# Side-chain edits in a nanobody designed against a Sphingomonas DUF6916 protein

The target was a DUF6916 domain-containing protein from Sphingomonas, and the sequence used may represent a single domain of it.

Target sequence: MTELLTSAMFTPHIGSAFSVRMHEYEDVLTLVEVGDLPHGLPSEAREPFTLLFKGASTSILFDQQILALEHPVLGVTEIMLTPCGRDSGGGCFHYEAVFN

The binder was a 124-residue nanobody (VHH), numbered sequentially along its chain rather than by an antibody scheme.

Starting design: QVKLEESGGGLVQAGGSLRLSCAASERTFSTYTDAWFRQAPGAEREFVAVISSSGDRIYYADSVKGRFTISRDNAKVTVYLQMNNLKREDTAVYFCAVATEELKVIAESSFDYWGQGTQVTVSS

Here is the predicted structure of the unmutated complex.
């Protein structure tokens, strides 16, 4: 049975590392934020949410795409990630996932 | 063969602005990804900005976001980097780079052609 992803699955893992690999390129993405996106009167089975990841690399940027993220507890999750900006003062990159 | 020529570097006071240009020979921008990288003395080359072949995907390193703007003029076959509110840590040699295909991963090794670089020096 395929489960829908929910914010509750990720919240316990804030601060933990997810591995991403694409060919010879790899990075470690730290989950830094889980955000709920409440709106008017939704009738969906899942409330919309966001995930924010911080990459460890300062030299590798994954363009917007579905990436396989490996986590020791969650296993492999395929997530659409989009590079985004955050005022962190470093040369590293952030990625956002949005689930509607 | 694509040849890239950077221009617009120089000495500038902190808080000032510069506009870098990268002219490309024998190509159209409709098929290439363009980027700027920089290298400070004693440091590794780092990513600054990238613009996709369509122009609809533009990414910046966090250290320059909000201050730098990458753009492309397809009619002139030229890529620009507008650098505002310059800081001493922006001092580096700036390189333009071109990939001949759409990239899923933007990294130094992803780019096929490189310019010779143009020096930017920010004084206080």
């Amino acid at each position: 049975m395929t489960e829908l992803l929910t914010s509750a699955m990720f919240t316990p893992h804030i601060g933990s590392a997810f591995s991403v690999r694409m060919h010879e390129y790899e990075d470690v993405l730290t989950l830094v934020e889980v955000g709920d996106l409440p709106h008017g009167l939704p009738s969906e089975a899942r409330e919309p949410f966001t995930l924010l990841f911080k990459g460890a690399s300062t030299s590798i940027l994954f363009d917007q795409q579905i990436l396989a993220l490996e986590h020791p507890v969650l296993g492999v999750t395929e997530i659409m990630l989009t590079p985004c900006g955050r005022d962190s003062g470093g040369g590293c990159f952030h990625y956002e996932a949005v689930f509607n | 063969q694509v040849k890239l020529e950077e221009s617009g570097g120089g000495l500038v006071q902190a808080g000032g602005s510069l506009r870098l240009s990268c002219a490309a020979s024998e190509r159209t921008f409709s098929t290439y990804t363009d980027a700027w990288f920089r290298q400070a003395p004693g440091a590794e080359r780092e990513f600054v900005a990238v613009i996709s072949s369509s122009g609809d995907r533009i990414y910046y390193a966090d250290s320059v976001k909000g201050r730098f703007t990458i753009s492309r003029d397809n009619a002139k076959v030229t890529v620009y980097l507008q650098m505002n509110n310059l800081k001493r840590e922006d001092t580096a040699v700036y390189f333009c780079a071109v990939a001949t295909e759409e990239l899923k991963v933007i990294a130094e090794s992803s780019f096929d052609y490189w310019g010779q670089g143009t020096q930017v020096t920010v004084s206080s």

The site centred on a target loop running from Ser59 to Gln64, flanked by the strand residues Met22, Tyr25, Gln65, Pro83 and Phe93. In the starting design, the binder's CDR3 lay along this loop and formed backbone hydrogen bonds with it, while CDR2 and the framework met neighbouring surfaces.

All structures and binding effects described here came from computation, and none was measured. Each mutant was made from, and compared with, the best design up to that point, called the incumbent.

## 1. Val50Trp + Ala107His

Binder Val50, in CDR2, only grazed target Leu61, while Ala107, in CDR3, packed against target Tyr25 and Ile60. Enlarging both was predicted to strengthen binding, and this mutant became the incumbent.

Trp50 packed against target Asp63, and His107 kept the alanine's contacts while also reaching target Ser59. Binder Tyr59 gained a hydrogen bond to the backbone of target Gln64. The rings probably filled space that the small residues had left open, although their separate contributions could not be resolved here.

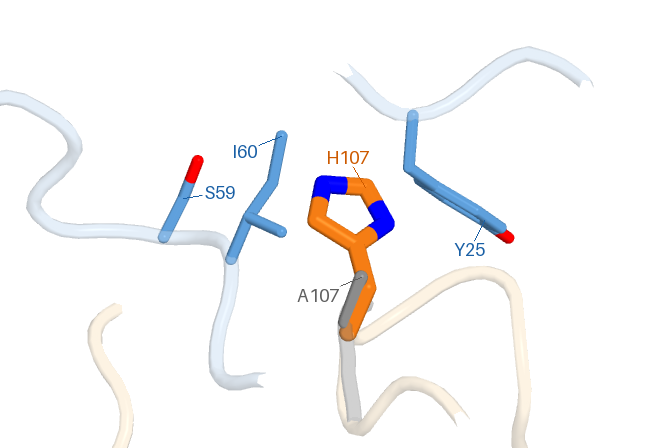
Ala107His is shown with target Tyr25, Ser59 and Ile60, with the old side chain in gray, the new one in orange and target residues in blue. These views use one predicted model apiece and draw its polar contacts as dashes; the text counts only contacts that most of the models share.

## 2. Tyr59Met + Val105Trp

Binder Tyr59, in CDR2, lay against target Leu61, Asp63 and Pro83 and hydrogen-bonded to Asp63 and the Gln64 backbone. Val105, in CDR3, sat against target Met22, Tyr25 and Phe62. With both replaced, the modelled interface deteriorated sharply.

The complex could not be modelled reliably. Methionine lacks tyrosine's ring and hydroxyl, and tryptophan may have been too bulky for the valine's hydrophobic niche, so either edit could have been responsible.

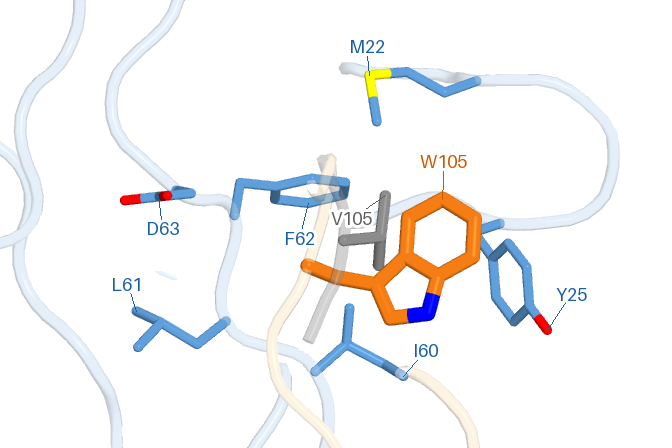
Val105Trp is shown with target Met22, Tyr25, Ile60, Leu61, Phe62 and Asp63.

## 3. Arg57Asp + Lys104Thr

In CDR2, binder Arg57 formed a salt bridge with target Asp63. In CDR3, Lys104 rested on target Met22 and Gln65, and its backbone hydrogen-bonded to Asp63 and Gln65. The mutant was predicted to bind far more weakly.

Its placement on the target was uncertain. The edits removed two positive charges and introduced a negative one near target Asp63, making unfavourable electrostatics a plausible cause.

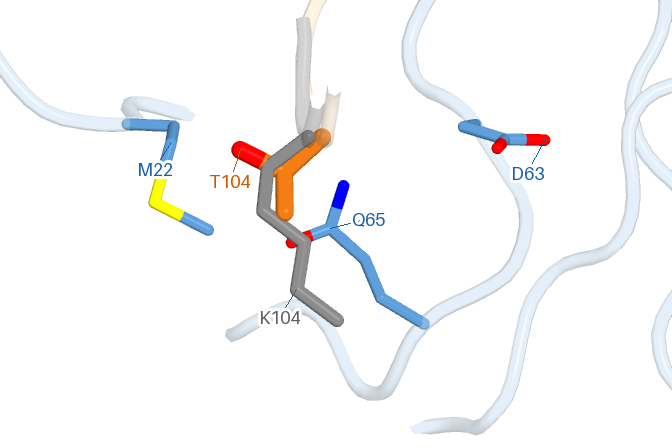
Lys104Thr is shown with target Met22, Asp63 and Gln65.

## 4. Ile106Phe + Ser109Phe

Binder Ile106 paired its backbone with that of target Leu61 and packed against Leu61 and Asp63. Ser109, also in CDR3, hydrogen-bonded to target Tyr25. The two phenylalanines were predicted to diminish binding greatly.

No dependable binding arrangement emerged. Phenylalanine cannot reproduce a serine hydroxyl's hydrogen bond, and the added bulk at either position may have kept CDR3 from lying against the target loop.

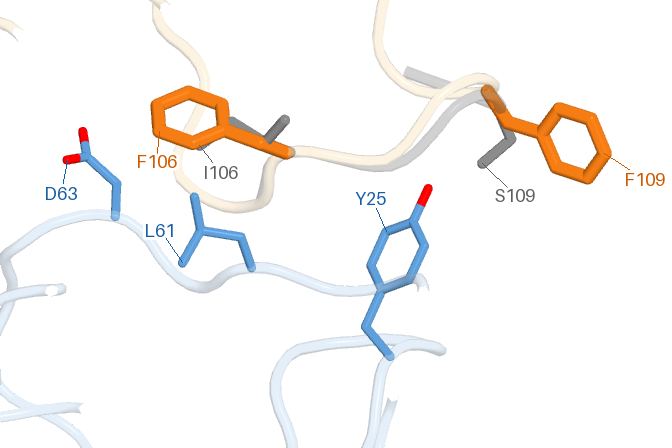
Ile106Phe + Ser109Phe is shown with target Tyr25, Leu61 and Asp63.

## 5. His107Ser + Ser109Glu

Binder His107 covered target Tyr25, Ser59 and Ile60, and Ser109 supplied a hydrogen bond to that same tyrosine. Together, the edits were predicted to weaken binding.

Ser107 only brushed the histidine's former partners, Glu109 made no persistent contact, and binder Val105 lost its packing against target Met22. The combined loss of packing and hydrogen bonding probably loosened the hold of CDR3 around target Tyr25.

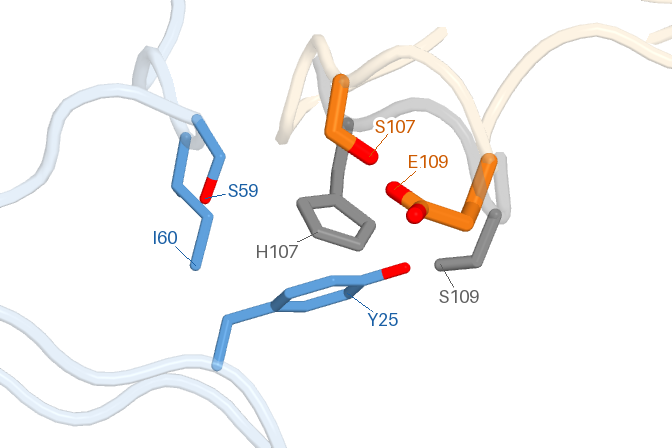
His107Ser + Ser109Glu is shown with target Tyr25, Ser59 and Ile60.

## 6. Tyr59Lys

This edit replaced binder Tyr59, which spanned target Leu61, Asp63, Gln64 and Pro83, with a flexible, positively charged residue. The modelled interface deteriorated severely.

Lys59 retained only the contact with target Leu61 and formed no salt bridge with Asp63. In the binder's framework, Phe47 lost target Leu61 and Phe93, and Lys65 lost target Gly85. A new hydrogen bond from the backbone of binder Ser110 to target Tyr25 did not compensate. The tyrosine thus appeared to support nearby contacts as well as its own.

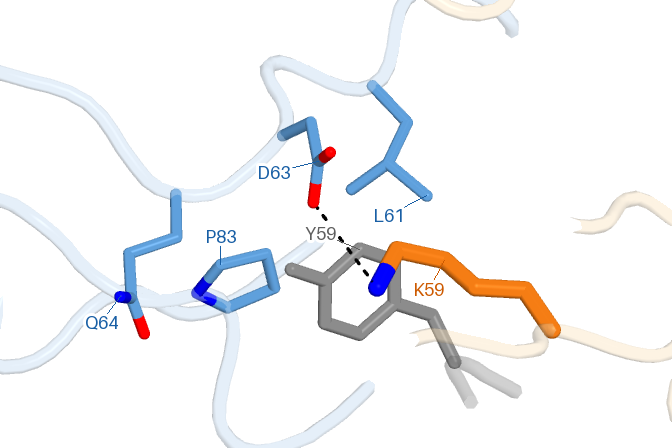
Tyr59Lys is shown with target Leu61, Asp63, Gln64 and Pro83.

## 7. Tyr59Asp

Here a short, acidic side chain replaced binder Tyr59, whose ring and hydroxyl engaged target Leu61, Asp63, Gln64 and Pro83. This edit was predicted to weaken binding greatly.

Asp59 touched only target Leu61. Binder Arg57 stopped packing against target Asp63, although Lys104 gained a hydrogen bond to the target's Gln64 backbone. Repulsion from Asp63 may have contributed, but because lysine had also fared badly, loss of the tyrosine's packing and hydrogen bonds was the simpler explanation.

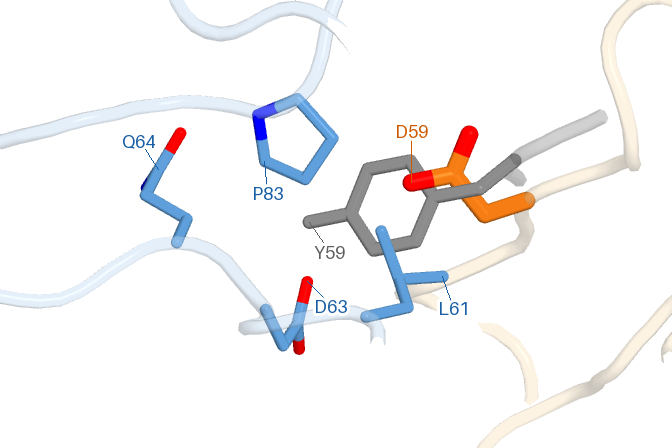
Tyr59Asp is shown with target Leu61, Asp63, Gln64 and Pro83.

## 8. His107Ser

Binder His107, which packed against target Tyr25, Ser59 and Ile60, was changed to serine on its own. The mutant was predicted to bind more weakly.

Ser107 kept only target Ile60. This isolated a benefit of histidine over serine, probably because the ring reached across a patch that a short side chain could not cover. The edit could also account for the loss in mutant 5, leaving the cost of Ser109Glu unresolved.

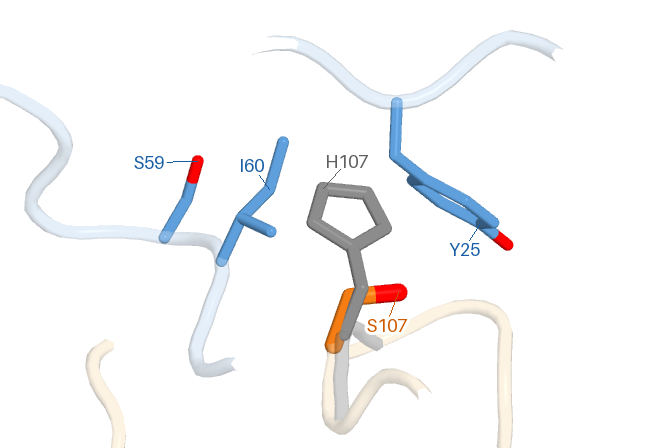
His107Ser is shown with target Tyr25, Ser59 and Ile60.

## 9. Val105Ile + His107Phe

Binder Val105 contacted target Met22, Tyr25 and Phe62, while His107 contacted target Tyr25, Ser59 and Ile60. Both edits were chemically modest, yet the pair was predicted to diminish binding drastically.

The binder could not be placed with confidence, so there were no contacts to explain the result. Isoleucine's extra carbon may have crowded a snug site, or phenylalanine may have lacked a useful polarity of histidine.

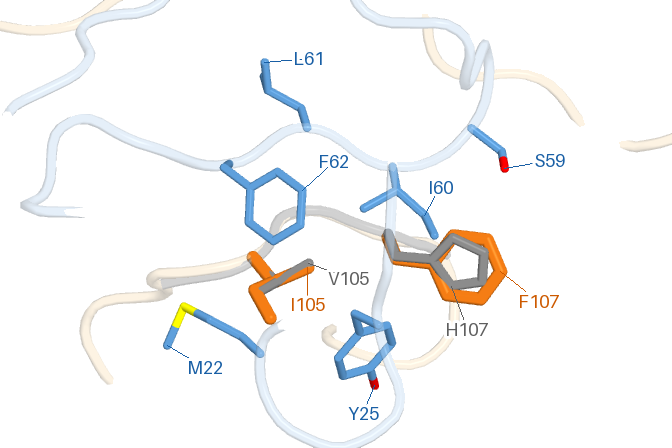
Val105Ile + His107Phe is shown with target Met22, Tyr25, Ser59, Ile60, Leu61 and Phe62.

## 10. Ile106Trp

Binder Ile106 lay against target Leu61 and Asp63, with a backbone hydrogen bond to Leu61. With tryptophan in its place, the mutant was predicted to bind much more weakly.

Trp106 preserved both interactions with target Leu61 but no longer packed against Asp63. Binder Tyr59 lost its packing on target Asp63 and its hydrogen bond to Gln64, and Lys104 lost target Met22. The large ring probably disturbed its neighbours, consistent with the outcome of the mutant containing Phe106.

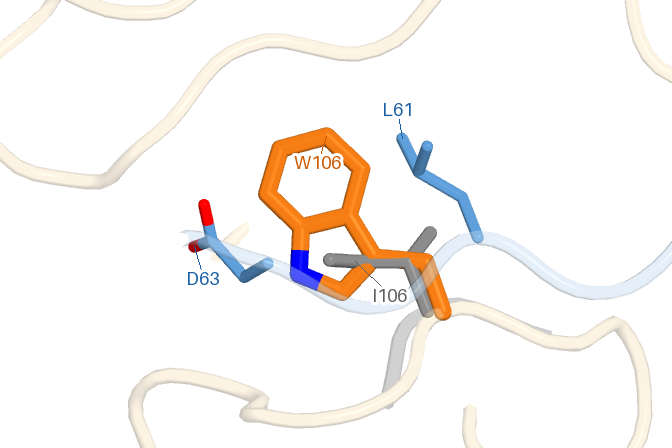
Ile106Trp is shown with target Leu61 and Asp63.

## 11. Lys104Ser + His107Gly

Binder Lys104 packed against target Met22 and Gln65, and His107 against target Tyr25, Ser59 and Ile60. When both side chains were cut back, the modelled interface deteriorated markedly.

Ser104 kept the backbone hydrogen bonds and the contact with target Met22 but lost the packing on Gln65. Gly107 made only marginal contact with target Ser59 and Ile60. Backbone pairing was apparently insufficient without side-chain coverage, and glycine may also have made CDR3 more flexible.

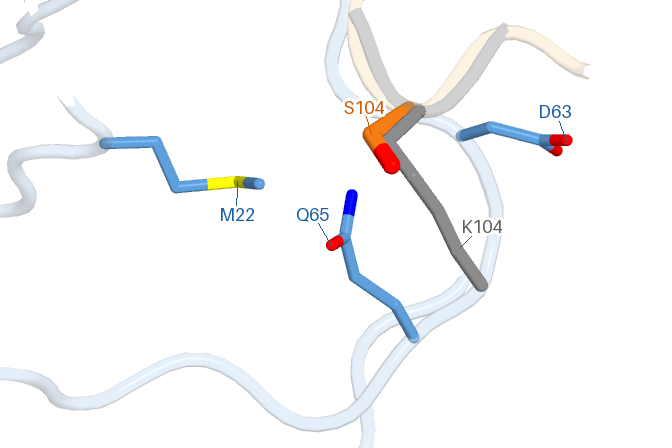
Lys104Ser is shown with target Met22, Asp63 and Gln65.

## 12. Leu103Ile

Binder Leu103, in CDR3, had only a glancing contact with target Asp63. Exchanging it for its isomer was predicted to boost binding, and the mutant became the incumbent.

Ile103 was just as peripheral to target Asp63, so the contacts did not explain the gain. Branching closer to the backbone may have favoured a useful CDR3 conformation.

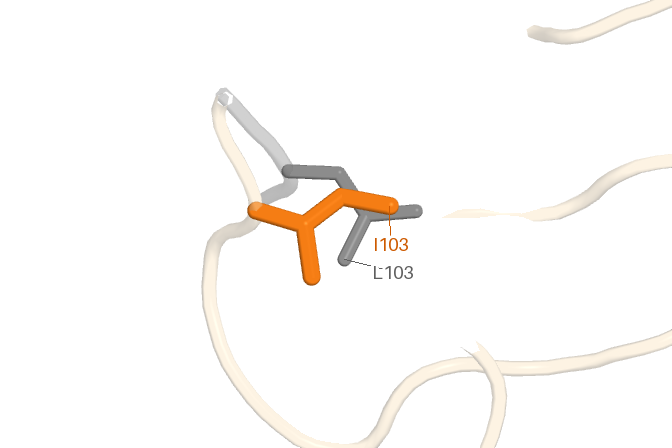
Leu103Ile is shown, with no target residue close enough to be drawn.

## 13. Ser110Thr

Binder Ser110, in CDR3, sat at the edge of target Tyr25 and scarcely contacted it. With threonine there, the modelled interface improved, and the edit was carried forward.

Thr110 packed against target Tyr25, probably through its added methyl group. Binder Lys104 gained packing and a salt bridge with target Asp63, and framework Asp62 gained a hydrogen bond to target Ser88. Meanwhile, binder Lys104 lost target Met22 and Ile106 lost its packing on Asp63. The benefit may therefore have combined local packing with a wider adjustment of the interface.

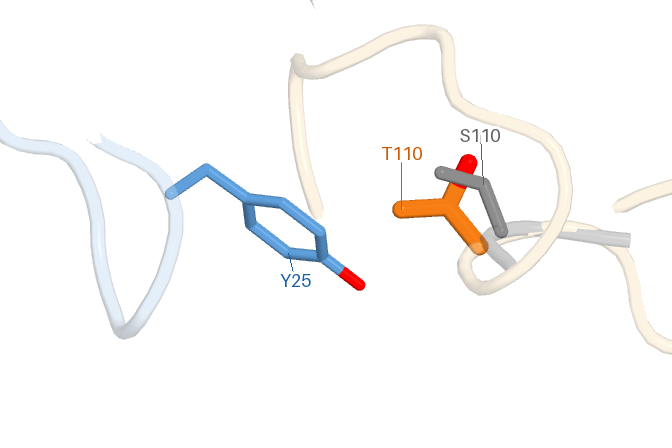
Ser110Thr is shown with target Tyr25.

## 14. Trp50Val + His107Ala

These edits restored the starting residues at binder Trp50, which lay against target Asp63, and His107, which covered target Tyr25, Ser59 and Ile60. The reversion was predicted to weaken binding greatly.

Val50 made no lasting contact, and Ala107 did not reach target Ser59. Binder Arg57 and Tyr59 lost their contacts with target Gln64, and binder Asp62 lost its bond to target Ser88, although Lys104 regained target Met22. The result supported the value of the larger pair without isolating the tryptophan's share.

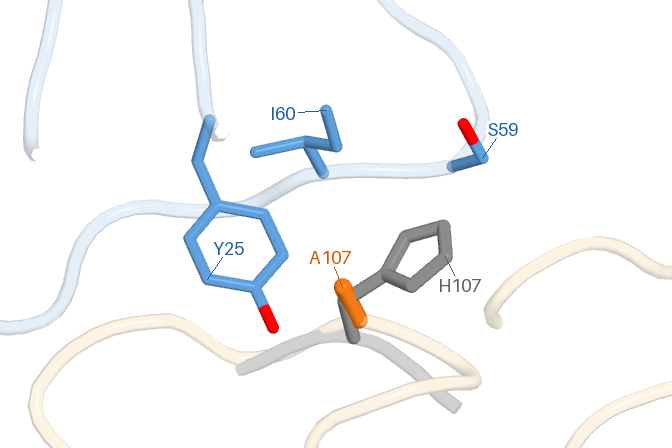
His107Ala is shown with target Tyr25, Ser59 and Ile60.

## 15. Arg57Ser + Tyr59Arg

Binder Arg57 formed a salt bridge with target Asp63 and packed against it and Gln64, while Tyr59 engaged target Leu61, Asp63, Gln64 and Pro83. The mutant, in effect moving the arginine along CDR2, was predicted to bind far more weakly.

Arg59 formed a salt bridge with target Asp63 and touched Pro83, but Ser57 had no stable partner and the binder shifted on the target. Binder Lys104 lost its packing and salt bridge with target Asp63, and binder Asp62 lost target Ser88. A relocated charge apparently could not replace the arginine and tyrosine acting together.

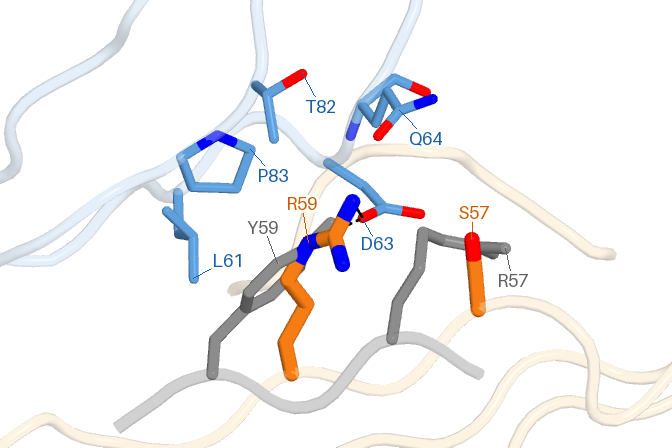
Arg57Ser + Tyr59Arg is shown with target Leu61, Asp63, Gln64, Thr82 and Pro83.

## 16. Ile103His

In the incumbent, binder Ile103 had come to rest against target His23. Replacing it with histidine was predicted to leave binding essentially unchanged, and the incumbent was kept.

His103 only skimmed target Asp63. Binder Lys104 lost its packing on that aspartate, and binder Glu102 lay near its like charge. The neutral outcome suggested some tolerance at this edge of the interface.

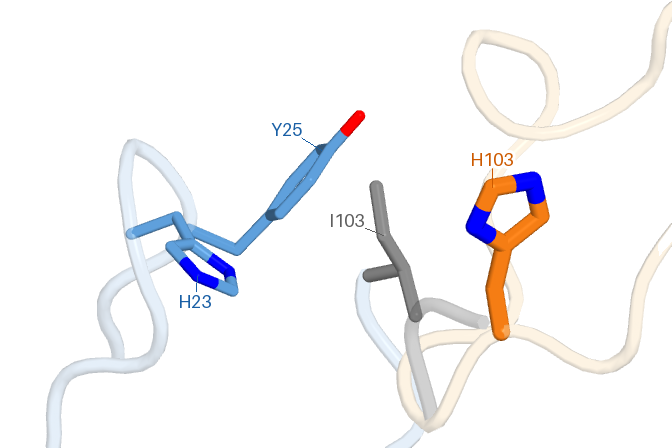
Ile103His is shown with target His23 and Tyr25.

## The final design and what the target favoured

The best design was mutant 13, carrying Val50Trp + Leu103Ile + Ala107His + Ser110Thr. It was predicted to bind far more tightly than the starting design, and its interface was modelled with confidence.

Final design: QVKLEESGGGLVQAGGSLRLSCAASERTFSTYTDAWFRQAPGAEREFVAWISSSGDRIYYADSVKGRFTISRDNAKVTVYLQMNNLKREDTAVYFCAVATEEIKVIHESTFDYWGQGTQVTVSS

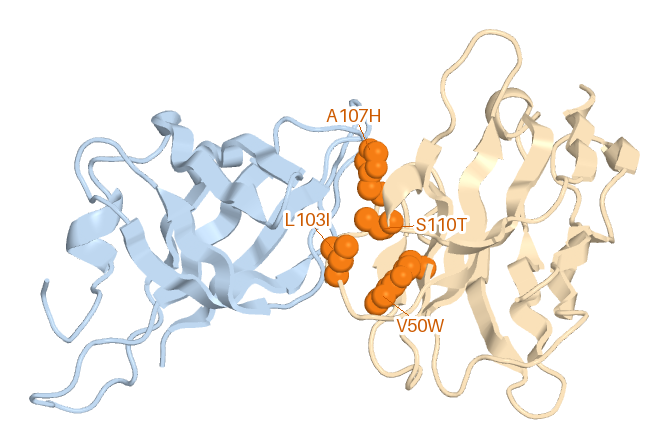
The whole final complex is shown with the target in pale blue, the binder in pale orange and the side chains that differ from the start as orange spheres.

Around target Asp63, the predictions favoured ring packing, hydrogen bonding and positive charge. Binder Tyr59 had the clearest support, since neither lysine nor aspartate could replace it. Arg57 and Lys104 supplied salt bridges and Trp50 added packing, although each was changed only alongside another edit. Binder Glu101 remained close to the like charge of target Asp63 and was never varied.

Along the target loop, the predictions favoured CDR3 backbone pairing through binder Lys104 and Ile106, with compact aliphatic side chains at 105 and 106, while framework Phe47 covered target Leu61 and Phe93. Around target Tyr25, they favoured a histidine ring at binder position 107 and threonine at 110, with Ser109 providing a hydrogen bond. Position 103 did better with isoleucine than leucine and tolerated histidine.

The clearest changes to avoid, according to the predictions, were replacing binder Tyr59, placing tryptophan at 106 and shrinking His107. Paired edits also cautioned against enlarging binder Val105, replacing Ser109 or removing positive charge near target Asp63.